Redesigning a Minibinder for a Cellulose-Binding Domain

The surface covered by the binder is a face of β-strands with two exposed tryptophans, flanked by polar side chains and, toward one edge, by a pair of opposite charges. It belongs to a cellulose binding domain-containing protein from Streptomyces; domains of this kind attach to cellulose. The binder is an 82-residue minibinder that lays its own strands against this face.

Target sequence: TPTPTPTDGACTASYRTVSSWQGGYQAEVTVKNTGSAALTGWSVDWDLGGATIASLWNGTLTTAQGRATVRNAAFNGSLSPGATVSFGFTANGTAGTPAPHCAAG
Starting binder sequence: NNALSSKKAKRLFRKVKRKIRKDGEYDADRAELIAALRIPKDGETKYLLIVQAPKISSGLMEPLSFMIDKNGDDIELLNKSQ

Here is the predicted structure of the unmutated complex.
């Protein structure tokens, strides 16, 4: 079977820890439209590494089986080529460096 | 748990709004509090306040994170990614 070569899809996500403390942290995730067409929606998912999200803003969270999925909020799903948008959260647990996955729609 | 009382959160938010207003880059009158936490950091109690405010140059709401010492006097804007 052919191995898909991701062209980085229509978007990428970058993940950074804004601050960490004993038992918790704050993170920011930045979505970039890497395609040539405007996005009408986006989602990002990543492995929580045992953390639990306490508060999240600028997105809609679903968690299952140790993974977080964040979909755009009503106001920030449209994204022109090359543009970025961010969401953020606080979590209980130890900060990690997950590899987030971004998908259009 | 890390949540601040409503009274403490309001007091710290007023201090953060004054700092935002003095900086002049964001519209402090439109600032909204997203979260206010008491956290243990570097062996001390500190407060983390996360607010949103419109950037004056663009009109777009941006989140801002402030780390505040236990006395409420030393307020640090944490780095943004851009």
């Amino acid at each position: 079977t052919p191995t898909p070569t991701p062209t980085d899809g229509a978007c990428t996500a970058s993940y950074r820890t804004v601050s960490s403390w004993q038992g918790g942290y704050q993170a920011e995730v930045t979505v970039k439209n890497t395609g040539s067409a405007a996005l009408t929606g986006w989602s990002v998912d990543w492995d929580l590494g045992g953390a639990t999200i306490a508060s999240l803003w600028n997105g809609t969270l679903t968690t299952a089986q140790g993974r977080a999925t964040v979909r755009n909020a009503a106001f920030n799903g449209s994204l022109s080529p090359g543009a970025t948008v961010s969401f953020g959260f606080t979590a209980n647990g130890t900060a990690g460096t997950p590899a987030p996955h971004c998908a259009a729609g | 748990n890390n949540a601040l009382s409503s009274k403490k959160a309001k007091r710290l938010f007023r201090k953060v709004k004054r700092k935002i207003r003095k900086d002049g880059e964001y519209d402090a009158d439109r600032a909204e509090l997203i979260a206010a936490l008491r956290i243990p950091k570097d062996g001390e109690t500190k407060y983390l306040l996360i607010v949103q405010a419109p950037k004056i140059s663009s009109g777009l709401m941006e989140p801002l994170s402030f780390m505040i010492d236990k006395n409420g006097d030393d307020i640090e804007l944490l780095n943004k990614s851009q």

On the target, the tryptophans are W21 and W57, the polar neighbors include Q22, Q26 and N58, and the charges are R16 and E28. In the starting binder, I39, P40 and L48 packed against W21, while I34 and I50 packed against W57. Around them, K41, Q52, S65, N79 and S81 made hydrogen bonds. All structures and binding changes described here were computed by a structure prediction model, not measured in a laboratory. Each candidate was compared with the reference, the best design so far, which at first was the starting binder.

The first candidate carried K41I/L48I/S65G. In the reference, the K41 side chain hydrogen-bonded to the backbone of target S20, L48 packed on W21, and S65 hydrogen-bonded to Q26. The candidate was predicted to be a far weaker binder, so the reference stayed. The model gave no clear placement for the new side chains. A likely reason is that isoleucine and glycine have no side-chain polar group to replace the hydrogen bonds of K41 and S65.

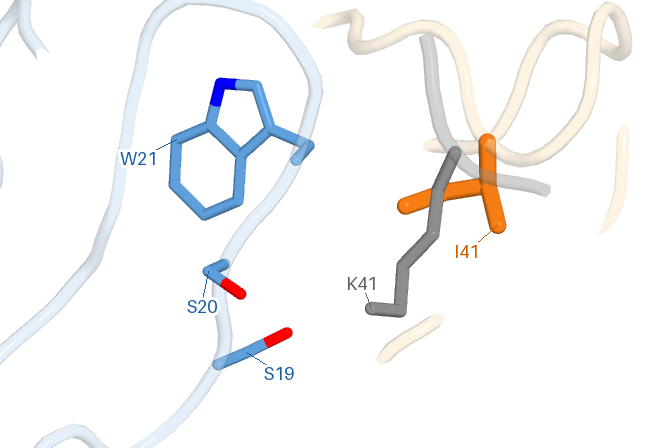
K41I laid onto the earlier design's pose near target S19, S20 and W21, with the old side chain gray, the new one orange and target residues blue. The close-ups each come from a single predicted structure, whose polar contacts are dashed; some don't hold up in repeat predictions, and the text doesn't count them.

The next candidate combined I34V/I39V/P40F. I34 packed on W57, I39 on W21, and P40 on W21 and Q22, with a backbone-to-backbone hydrogen bond to Q22. This candidate ranked lower, and the reference was kept. Both valines still packed on their tryptophans, and F40 kept its backbone bond but lost its packing; the backbone of S81 gained a hydrogen bond to E28. Smaller valines probably covered less of the tryptophans, though the three effects cannot be separated.

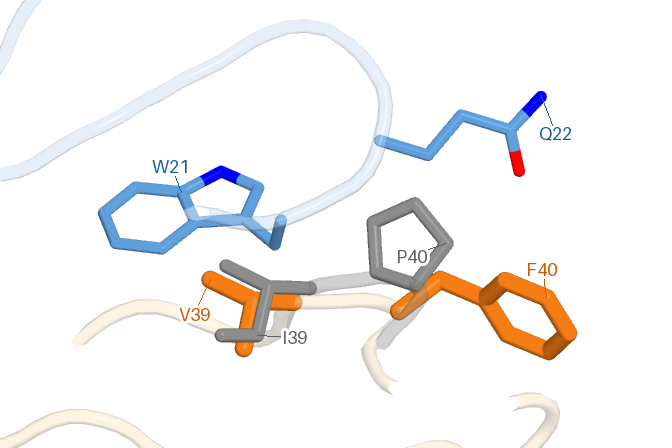
P40F and I39V beside target W21 and Q22.

I39V/I50L came next, altering I39 on W21 and I50, which packed on Q26 and W57. The candidate is expected to reduce affinity greatly, and it was set aside. Neither new residue had a reliable predicted contact. Since both replacements are hydrophobic, greasiness alone was evidently not enough; side-chain shape may matter here.

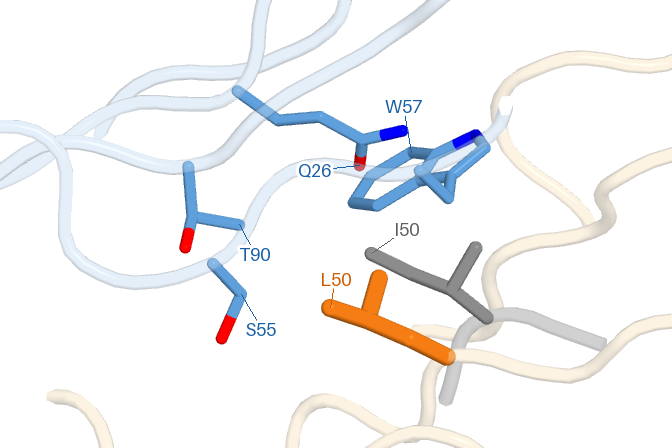
I50L among target Q26, S55, W57 and T90.

A single mutation, Q52N, then shortened a side chain that hydrogen-bonded to target N58. Predicted binding was weaker, and the reference did not change. N52 still bonded to N58, but P40 lost its packing on Q22 and its backbone hydrogen bond there. The lost contacts at P40 fit the result, although they do not show how a change at position 52 caused it.

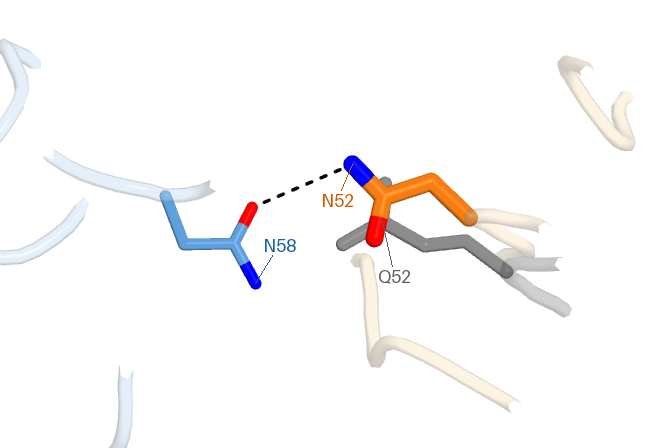
Q52N beside target N58.

I50M/L78M/K80E touched two hydrophobic positions and one charged one: I50 packed on Q26 and W57, L78 packed on V18, and K80 only grazed R16. The candidate ranked far lower and was dropped. No trustworthy arrangement emerged for the new residues. Flexible methionines may have packed less firmly, and any attraction between E80 and R16 did not make up the deficit.

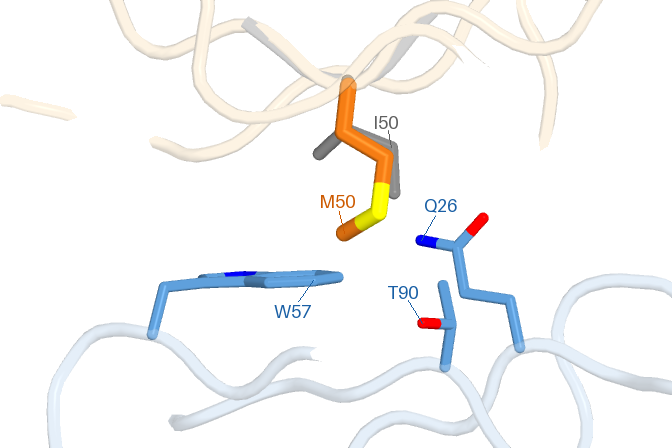
I50M laid onto the earlier design's pose near target Q26, W57 and T90.

L37I changed a residue that lightly touched W21 and T90. This candidate is expected to be a much weaker binder, leaving the reference in place. I37 actually packed on T90, but I50 no longer packed on Q26 and S81 lost its hydrogen bond to E28. The cost therefore seems to lie in those neighboring losses rather than at the mutated residue.

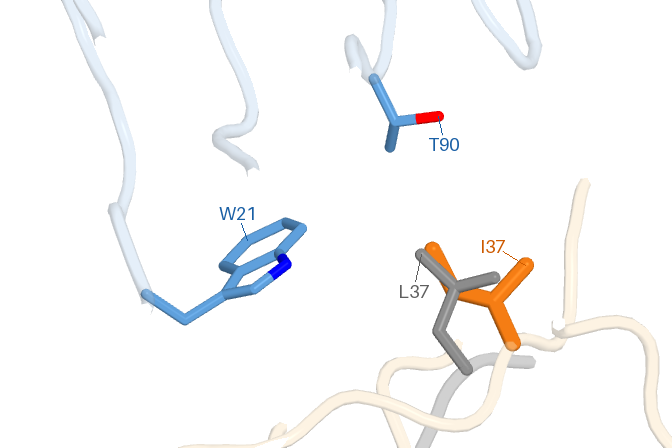
L37I beside target W21 and T90.

At the same position, L37N replaced the hydrophobic side chain, with its light contacts to W21 and T90, by a polar one. It is predicted to diminish binding severely, and the reference stood. The model could not place N37 dependably. Asparagine's polarity probably suits the neighborhood of W21 poorly.

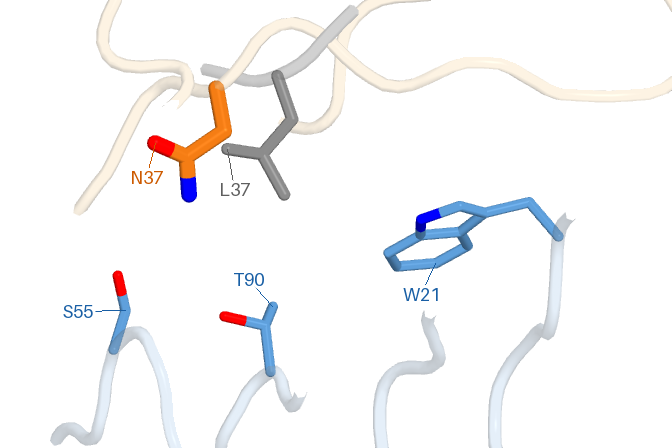
L37N near target W21, S55 and T90.

I34V/N79F joined a trimmed contact on W57 to a new aromatic ring at position 79, where the backbone of N79 had hydrogen-bonded to R16. The candidate ranked far lower and was not carried forward. No dependable contacts were predicted for either residue. A bulky, uncharged phenylalanine may fit badly between R16 and E28, but the pair was not tested separately.

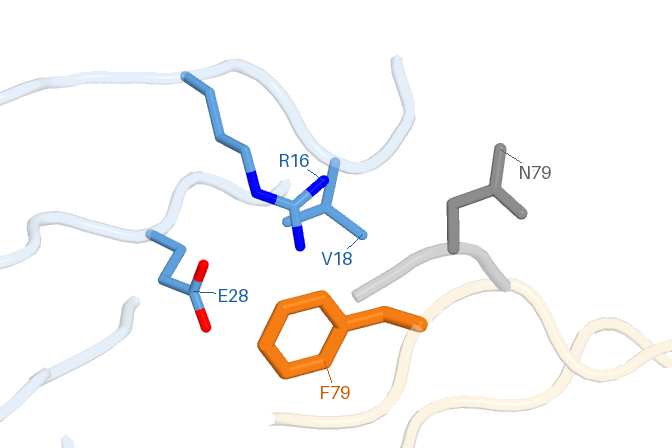
N79F laid onto the earlier design's pose near target R16, V18 and E28.

I39L/L48I exchanged the hydrophobic types at two positions that both packed on W21. Predicted binding was far weaker, so neither mutation was kept. The model lost its clear view of both contacts. Size and polarity hardly changed, which suggests that the branching of each side chain matters against W21.

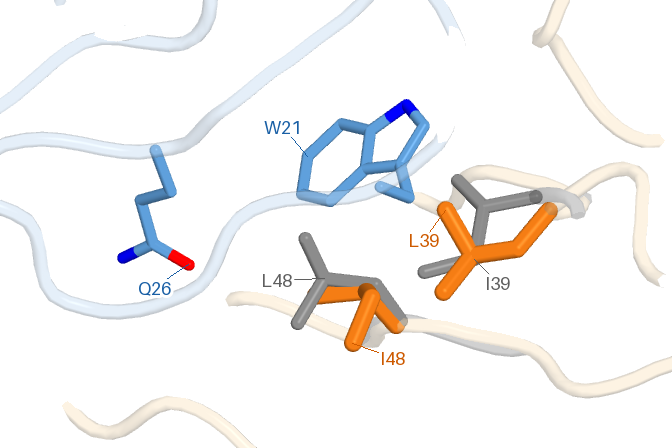
L48I and I39L laid onto the earlier design's pose near target W21 and Q26.

S58T altered a loop residue with no steady contact to the target. The candidate was predicted to bind about as well as the reference, which was retained. T58 also made no steady contact, in keeping with a position that sits away from the interface.

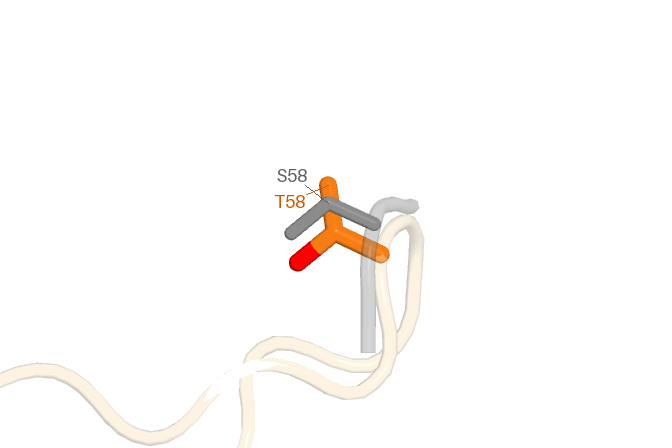
S58T in its loop, with no target residue close enough to be drawn.

Q52N/P63T/N79R revisited position 52 alongside two others. Q52 hydrogen-bonded to N58, P63 lightly touched W57 and N58, and the N79 backbone hydrogen-bonded to R16. This candidate ranked higher and became the new reference, carrying all three mutations. N52 now only grazed N58, while T63 packed on W57 and hydrogen-bonded to N58. R79 packed on R16, V18 and E28 and formed a salt bridge with E28, despite lying near the like charge of R16; I50 lost its packing on Q26. The new polar and charged contacts plausibly outweighed the losses, but the gain belongs to the set.

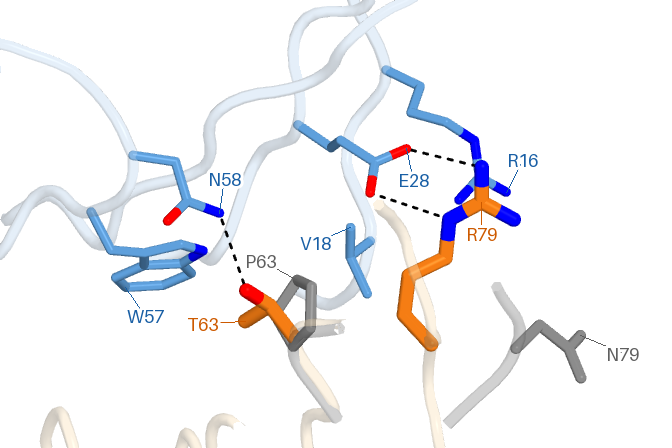
N79R and P63T, with the old binder laid onto the new pose, near target R16, V18, E28, W57 and N58.

P40M/I50F/S81T was built on this new reference, where P40 packed on W21 and Q22 and shared a backbone hydrogen bond with Q22, I50 packed on W57, and S81 hydrogen-bonded to E28. The candidate is expected to reduce affinity sharply, and the reference was unchanged. None of the three new contacts could be predicted with confidence. The larger side chains may have crowded a closely packed surface.

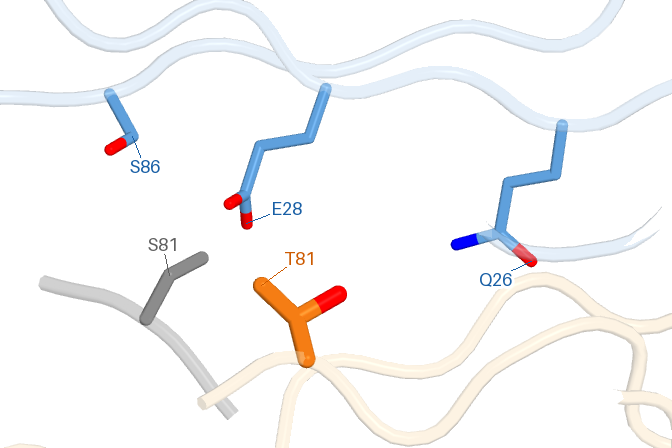
S81T laid onto the earlier design's pose near target Q26, E28 and S86.

I50K put a charge where I50 packed on W57. It ranked far lower and was rejected. K50 had no reliably predicted contact, and a charged side chain is likely a poor substitute for a hydrophobic one in this packing.

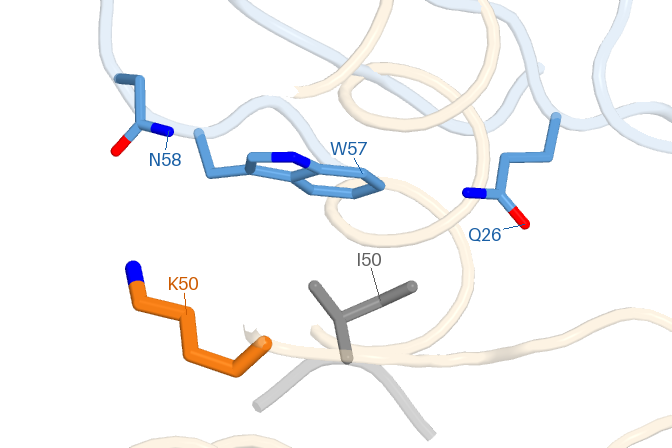
I50K laid onto the earlier design's pose near target Q26, W57 and N58.

L78I altered a residue that made light contact with V18, S19 and Q26. It is predicted to boost binding, and I78 entered the reference. The light contacts stayed the same, while R79 stopped packing on E28 but kept its salt bridge. These contacts do not explain the gain.

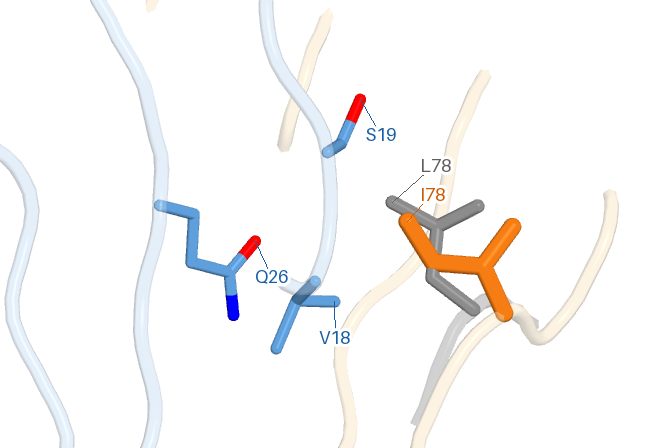
L78I beside target V18, S19 and Q26.

S65R/R79Q/S81F changed three residues near the charged edge: S65 hydrogen-bonded to Q26, R79 packed on R16 and V18 and formed a salt bridge with E28, and S81 hydrogen-bonded to E28. The candidate is expected to be a far weaker binder, so R79 and both serines remained. The predicted contacts became unclear at all three positions. Neutral Q79 cannot form the salt bridge and F81 has no side-chain hydrogen-bonding group, which probably contributed.

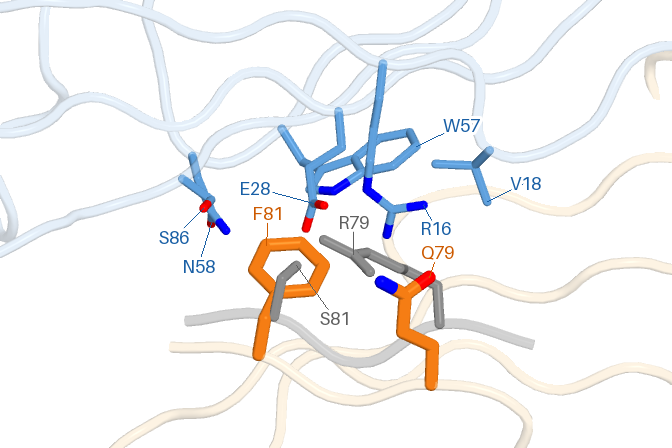
R79Q and S81F near target R16, V18, E28, W57, N58 and S86.

I34W/I78T enlarged the residue packing on W57 and made position 78, with its light touches to V18, S19 and Q26, more polar. The candidate ranked lower, and the reference held. W34 packed on both W57 and N58, but T78 had no steady contact. Extra aromatic surface evidently did not compensate, perhaps because the hydrophobic touch at position 78 was lost.

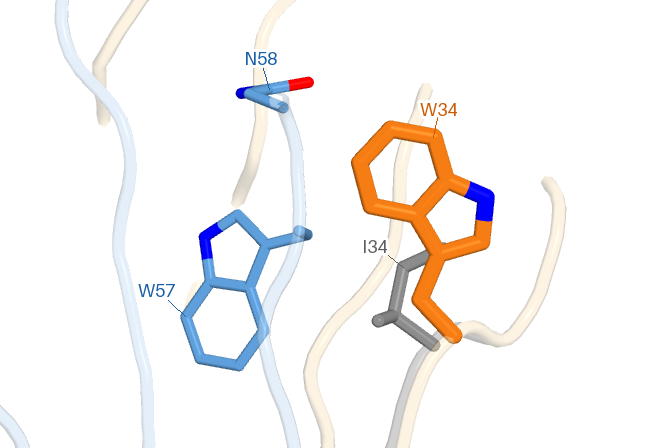
I34W beside target W57 and N58.

A35V/I50V enlarged one side chain and trimmed another. A35 only brushed S55, whereas I50 packed on W57. Predicted binding was stronger, and both valines joined the reference. V35 now packed on W57, and V50 kept its packing there. Added hydrophobic contact from V35 may account for the gain, but the two mutations were not separated.

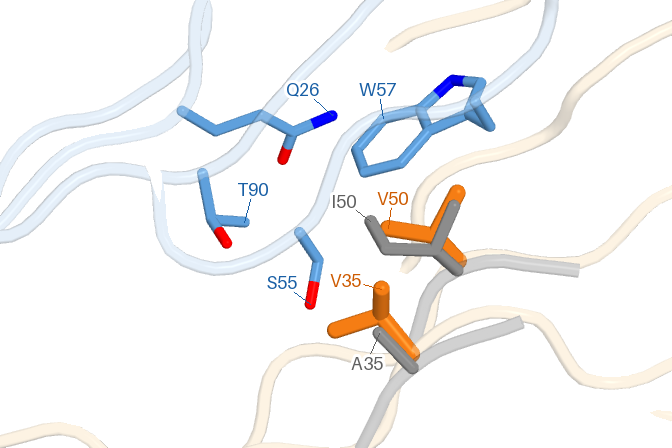
I50V and A35V near target Q26, S55, W57 and T90.

R79E/S81D brought acidic groups to the charged edge, where R79 packed on R16 and V18 and bridged to E28, and S81 hydrogen-bonded to E28. The candidate is predicted to diminish binding, and it was not adopted. E79 formed a salt bridge with R16 and still packed on V18, but both E79 and D81 lay near the like charge of E28. That repulsion, with the loss of the S81 hydrogen bond, probably outweighed the new bridge.

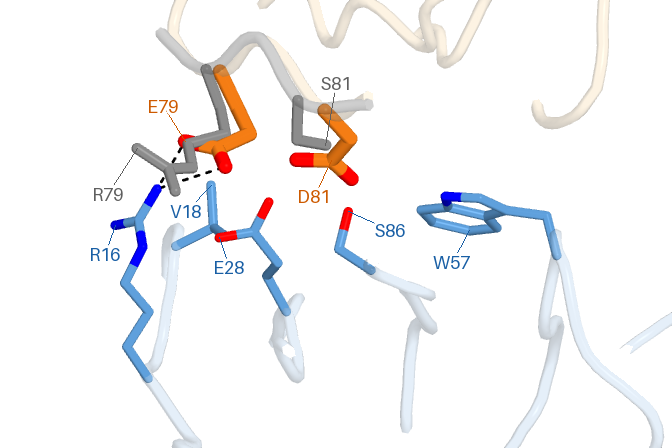
R79E and S81D near target R16, V18, E28, W57 and S86.

The best design overall was therefore the reference carrying Q52N/P63T/N79R, L78I and A35V/I50V, and it ranked far higher than the starting binder.

Final binder sequence: NNALSSKKAKRLFRKVKRKIRKDGEYDADRAELIVALRIPKDGETKYLLVVNAPKISSGLMETLSFMIDKNGDDIELIRKSQ

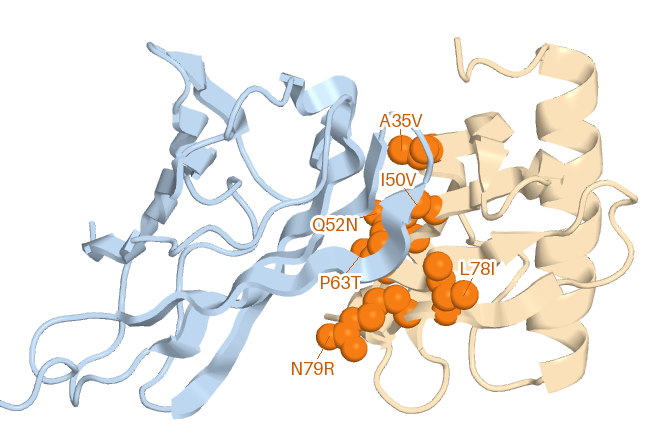
The whole final complex, with the target pale blue, the binder pale orange, and the side chains that differ from the start shown as orange spheres.

The predictions favor a binder that covers both tryptophans with well-fitted hydrophobic side chains. I39, P40 and L48 serve W21, and every candidate that altered them ranked lower, though always in combination. I34, V35 and V50 serve W57. At position 50, lysine alone was strongly disfavored, while valine succeeded together with V35; leucine, methionine and phenylalanine appeared only in losing combinations. L37, which packs on T90 in the final model, is best left alone, since both isoleucine and asparagine cost much predicted binding. I78, packed on V18, was favored over leucine for reasons the contacts do not reveal.

Around this core, the target wants polar partners: K41 for the backbone of S20, S65 for Q26, T63 for N58, and S81 for E28. Position 79 appears to want a positive charge to pair with E28, even with R16 nearby; phenylalanine, glutamine and glutamate all appeared in lower-ranked candidates. Q52N ranked lower alone yet was part of a successful set, so its value seems to depend on its surroundings. The things to avoid are a charge against W57, acidic groups crowding E28, and the assumption that one hydrophobic residue can freely replace another.